# A nanobody interface with a Hymenobacter T9SS sorting domain protein

## The starting interface

The starting design was a 115-residue nanobody (VHH) set against several strands and a short loop of the T9SS type A sorting domain-containing protein from Hymenobacter siberiensis. All structures and binding outcomes described here were computational estimates, and none was measured.

Target sequence: MSRSNAAAQPATEAYPNPVDERINLPAATGPYTFYDGHGQAVREGKTARVLDTRKLPDGLYYLVHQDASGRAVRQAIEVKH

Starting nanobody sequence: EVQLVESGGGLVQAGESLRLSCAASGSLEDMIFIGWYRQPPGKQREGVAAINFDGRTKYAESVKGRFAISKANAKNTVYLQMNSLRPEDTAVYYCKVLLLRRSYWGQGTQVTVSS

Numbering ran sequentially along each chain, without an antibody scheme. Target residues are labelled as such, and all others belong to the nanobody.

In CDR1, the backbones of E29 and M31 hydrogen-bonded to target R74. I32 lay against target Y35, Y62 and V64, while F33 spanned target H38, G39 and Y62. In CDR2, N52 hydrogen-bonded to target Y62, F53 covered target R74, Q75 and A76, and R56 leaned on target L60. Framework Y37 and CDR3 K96 hydrogen-bonded to target H38, the latter to its backbone. Further along CDR3, L98 met target Y35, and L100 met target V64 and R74.

## CDR contacts along the target strands

The first mutant, R56Y with L98Y, was predicted to bind far worse than the starting design. R56 had rested on target L60 and L98 on target Y35, but the mutant could not be placed reliably, so its contacts were unknown. A rigid, bulky ring may have fitted poorly at either site. The starting design remained the running best.

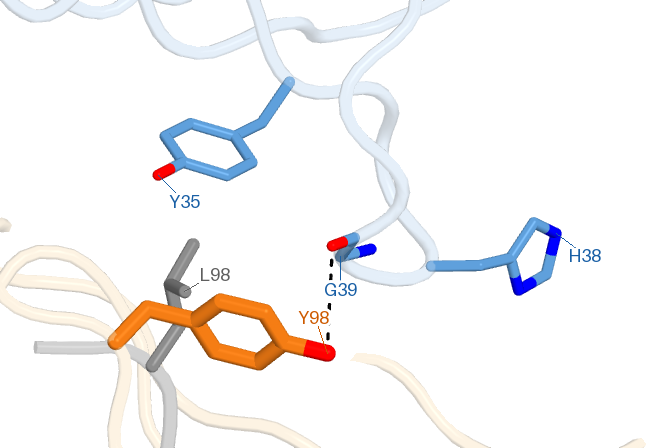
L98Y is shown near target Y35, H38 and G39, with the old side chain in gray, the new one in orange and target residues in blue. The close-ups each come from a single predicted structure, whose polar contacts are dashed; the text follows the consensus of the predictions, so the two can differ.

E29D with D30E was predicted to be tolerated, ranking about level with the running best, and was not kept. Position 29 still bonded to target R74 through its backbone, and position 30 still only grazed that arginine. Both CDR1 mutations preserved a negative charge, and the changes in length apparently mattered little.

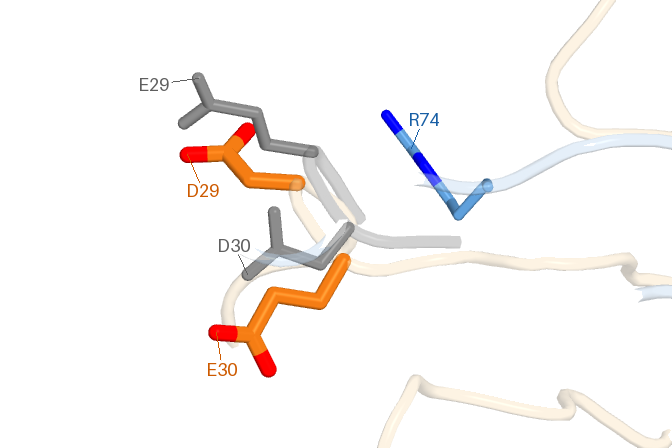
E29D and D30E are shown beside target R74.

Combining N52V and F53W left predicted binding essentially unchanged. V52 stayed against target Y62 but could not hydrogen-bond to it. The larger W53 reached target Y62 as well as target R74, Q75 and A76, while I32 lost touch with target V64. Added aromatic contact may have offset these losses. Neither mutation was carried forward.

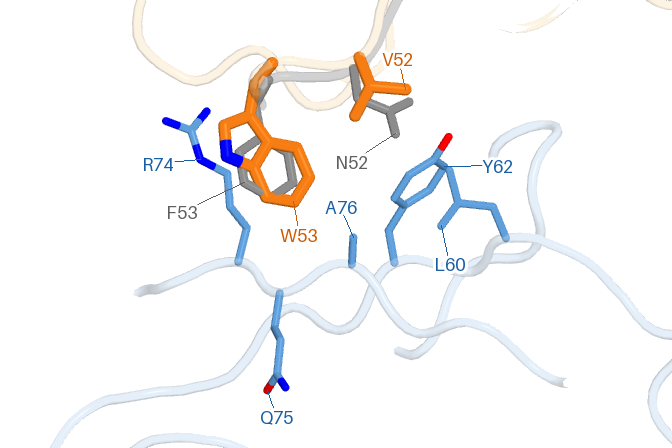
N52V and F53W appear with target L60, Y62, R74, Q75 and A76.

The F53L and D54N mutant was expected to reduce affinity sharply and was discarded. F53 had covered target R74 through A76, whereas D54 had only brushed target A76. No dependable bound structure emerged for the mutant. Leucine lacks the flat aromatic face shared by phenylalanine and tryptophan, which suits packing against arginine, but loss of the charge at position 54 could also have contributed.

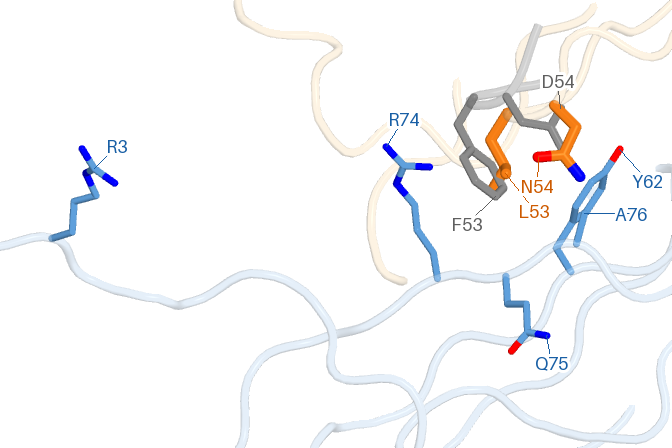
F53L and D54N are drawn with target R3, Y62, R74, Q75 and A76.

Pairing E29D with N52D gave a predicted gain. D29 kept the backbone bond to target R74, and D52 kept both the hydrogen bond and the packing with target Y62. Nearby, F33 gained contact with target G37, and F53 with target Y62. A carboxylate may accept a stronger hydrogen bond from the tyrosine hydroxyl than an amide does, although N52D was not tested alone. Both mutations entered the running best.

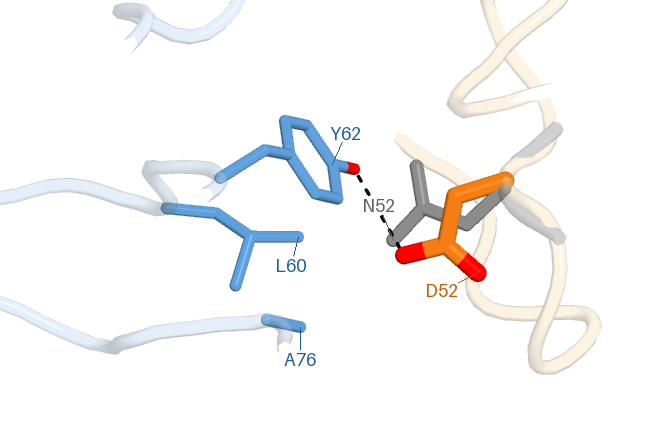
N52D is shown among target L60, Y62 and A76.

## CDR1 and CDR3 between the target loop and strands

F33V with R101F ranked lower than the running best and was dropped. F33 had bridged target Y62 and the target loop from G37 to G39, but V33 reached only the tyrosine. R101 had skimmed target Y35, whereas F101 settled on target A72.

Neighbouring contacts also shifted. I32 exchanged target Y35 for target R74, the Y37 hydrogen bond moved to the backbone of target H38, K58 came against that histidine, and F53 left target Q75. Reduced coverage of the loop was one possible cost, but the effects of the two mutations could not be separated.

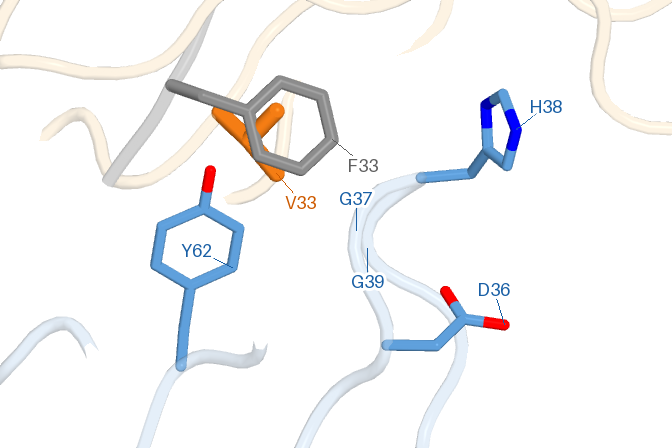
F33V is shown with target D36, G37, H38, G39 and Y62.

When F33V was combined with L100G, the mutant was predicted to bind worse and was not retained. V33 again touched only target Y62, with the same shifts around it. L100 had lain against target V64 and R74 and bonded through its backbone to target Y35, while G100 made only glancing contact with target V64. Glycine removed a hydrophobic side chain and may have loosened CDR3, though F33V could have shared responsibility.

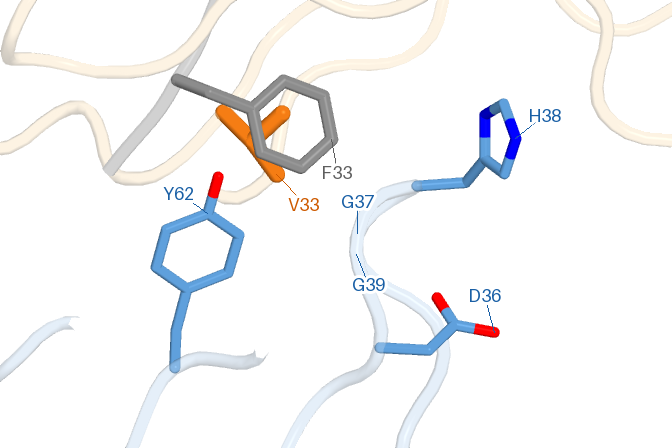
F33V is drawn beside target Y62 and the target stretch from D36 to G39.

I32V together with F33V was predicted to be advantageous and became the running best. I32 had contacted target Y35, Y62 and V64, whereas V32 sat against target Y62 and R74. V33 gave up the loop and kept target Y62. Y37 now bonded to the backbone of target H38, and both Y37 and K58 packed against that residue. D29 lost its bond to target R74, and F53 lost target Q75.

F33V had thus appeared in two predicted losses and one gain, so its partner mattered. Shortening position 32 as well may have let CDR1 settle more comfortably around target Y62, although I32V was never examined alone.

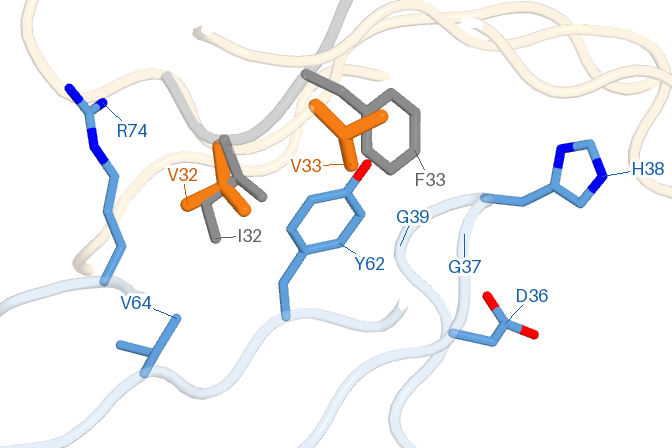
I32V and F33V appear with target D36 to G39, Y62, V64 and R74.

## The CDR3 tip and the interface rim

The single mutation L100Y produced a predicted loss, and leucine was kept. In the running best, L100 lay along target A72, V73 and R74. Y100 instead contacted target V64 and A72, and F53 lost target A76. The longer, flatter side chain seemed to follow this strand less well than the branched leucine.

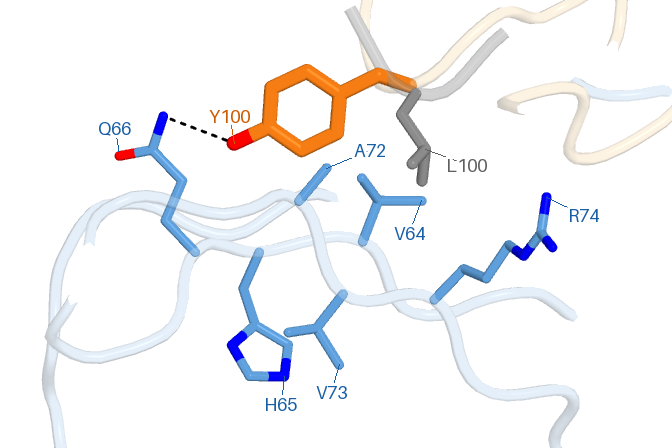
L100Y is shown with target V64, H65, Q66, A72, V73 and R74.

D29Y with G55D was expected to reduce affinity and was set aside. Position 29 only grazed target R74 before and after mutation, and position 55 had no persistent target contact in either form. The contacts did not explain the result, although altered charge or CDR2 conformation might have played a part.

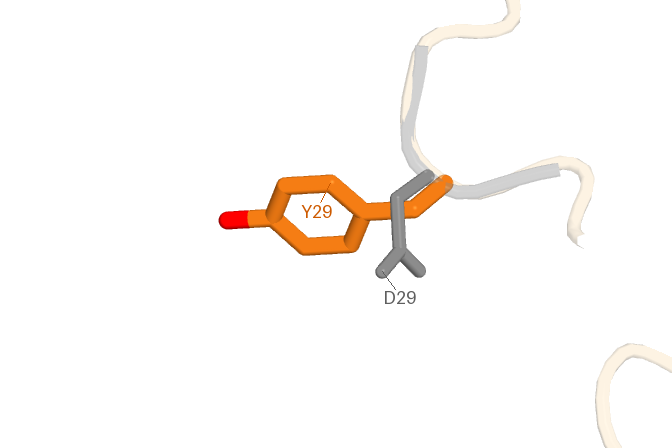
D29Y is shown with no target residue close enough to be drawn.

L100R was predicted to be severely damaging. The packing of leucine along target A72, V73 and R74 gave way to marginal contact with target V64 and A72. D29 regained its backbone bond to target R74, V32 reached target V64 and R101 met target P31, but these did not compensate. A positive charge was probably ill suited to a largely nonpolar patch bordered by target R74. The running best was unchanged.

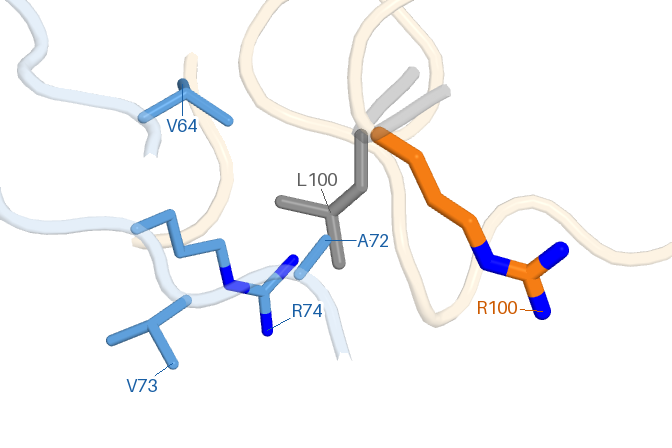
L100R is drawn beside target V64, A72, V73 and R74.

## CDR1 and CDR2 around target Y62 and H38

The V33I and D52N mutant ranked far lower and was not kept. V33 and D52 had both rested against target Y62, with D52 also hydrogen-bonding to it, but the position of the mutant on the target was too uncertain to assign contacts. Asparagine had formed that bond in the starting design, so it was not inherently incompatible. Extra bulk at position 33, loss of charge at position 52, or both may have upset the rearranged interface.

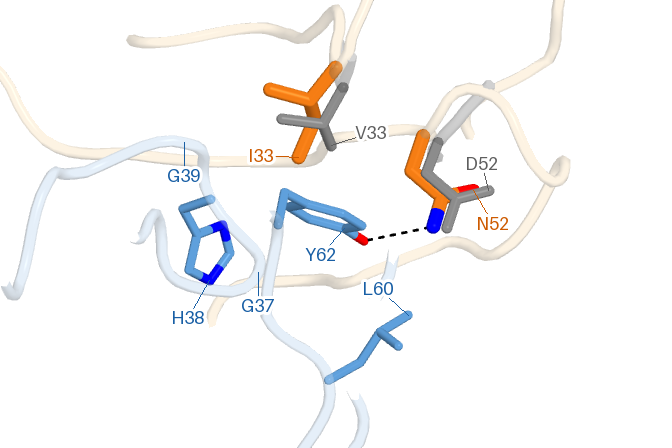
V33I and D52N appear with target G37, H38, G39, L60 and Y62.

D30L with A50G brought a large predicted loss and was discarded. L30, like D30, only brushed target R74. A50 had lightly touched target G37 and H38, and G50 remained near the histidine alone. F53 lost target A76 and L100 lost target V73, while new hydrogen bonds joined the D29 backbone to target R74, and R101 to target T33 and the backbone of target P31. These mixed changes did not readily account for so large an effect. Glycine may have weakened the support beneath CDR2, or the acidic group at position 30 may have mattered.

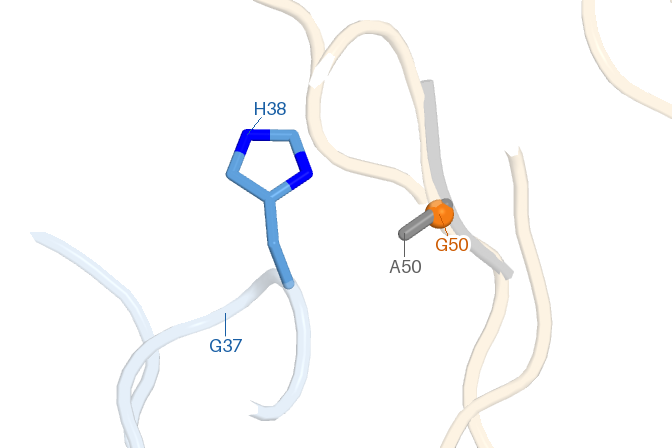
A50G is shown next to target G37 and H38.

K58T alone was expected to enhance affinity and joined the running best. Both lysine and threonine packed against target G37 and H38, and the only other change was that F53 lost target A76. New contacts therefore did not explain the gain. Threonine may have met the loop with less flexibility to give up, and removing a positive charge beside the histidine may also have helped.

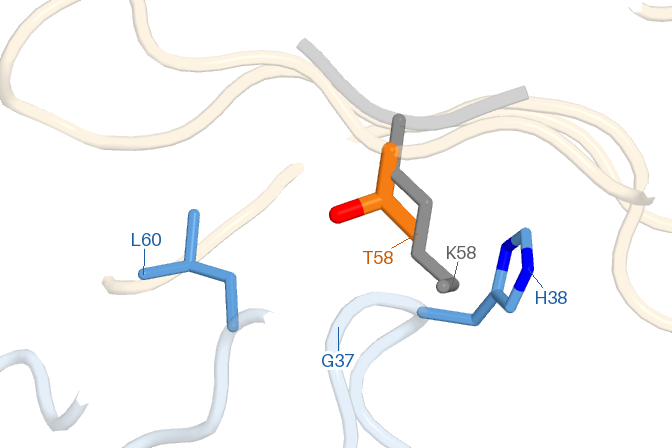
K58T is shown with target G37, H38 and L60.

## The edge beside target A72 and R74

M31I with R101F was predicted to be neutral and was not adopted. I31 preserved the bond from M31 to target R74, as was reasonable for an interaction made by the backbone. R101 had no lasting target contact in the running best, while F101 reached target A72 without evident benefit to the pair.

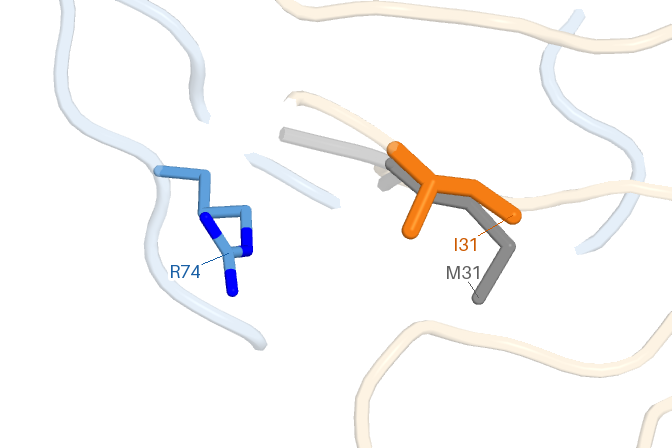
M31I is drawn beside target R74.

On its own, R101F was predicted to be tolerated, with no appreciable change, and arginine was retained. F101 again rested on target A72, where R101 had made no stable contact. Covering a small alanine at the rim apparently added little. This also suggested that M31I had been close to neutral.

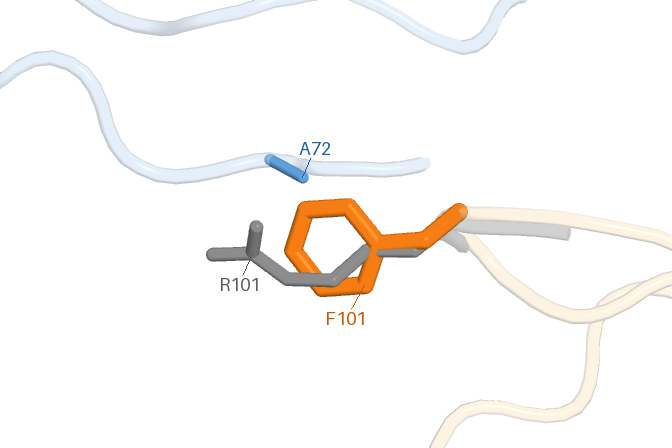
R101F is drawn beside target A72.

## The assembled interface

The best design overall carried E29D, I32V, F33V, N52D and K58T. It was predicted to bind far better than the starting design, and its interface was modelled with confidence.

Final nanobody sequence: EVQLVESGGGLVQAGESLRLSCAASGSLDDMVVIGWYRQPPGKQREGVAAIDFDGRTTYAESVKGRFAISKANAKNTVYLQMNSLRPEDTAVYYCKVLLLRRSYWGQGTQVTVSS

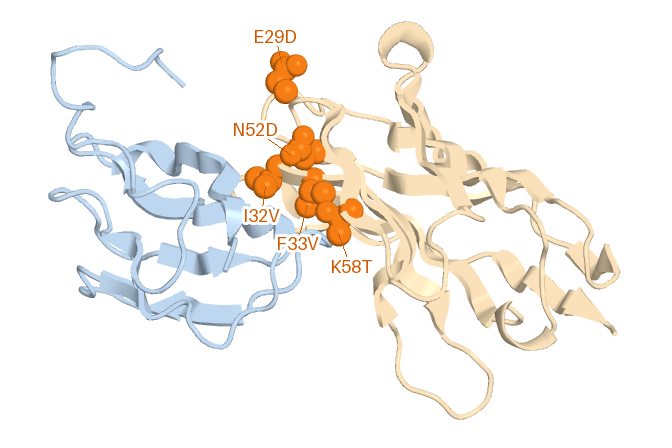
The whole final complex is shown with the target in pale blue, the nanobody in pale orange and the side chains that differ from the start as orange spheres.

## What the target surface favored

The predictions favored a compact cluster around target Y62, made of valines at positions 32 and 33, a hydrogen-bonding aspartate at 52 and an aromatic ring at 53. The support for these choices came from paired mutations, so they applied in combination. Target R74 was held by the backbone of residue 31 and by packing from V32, F53 and L100. Position 100 favored leucine, a branched aliphatic side chain, over both tyrosine and arginine.

At the target loop, the predictions preferred a short, neutral threonine to lysine at position 58. Y37 and K96, neither of which was varied, hydrogen-bonded to the backbones of target H38 and G39, respectively. R56 on target L60 and L98 on target Y35 completed the interface.

Conservative changes at positions 29 to 31 and phenylalanine at 101 were predicted to be tolerated. The clearest thing to avoid was arginine at position 100, followed by tyrosine there. The predictions also strongly disfavored the pairs R56Y with L98Y, F53L with D54N, V33I with D52N, and D30L with A50G. Even positions with little target contact could not be assumed free to change, since pairs that altered their charge and added or removed a glycine were predicted to bind worse.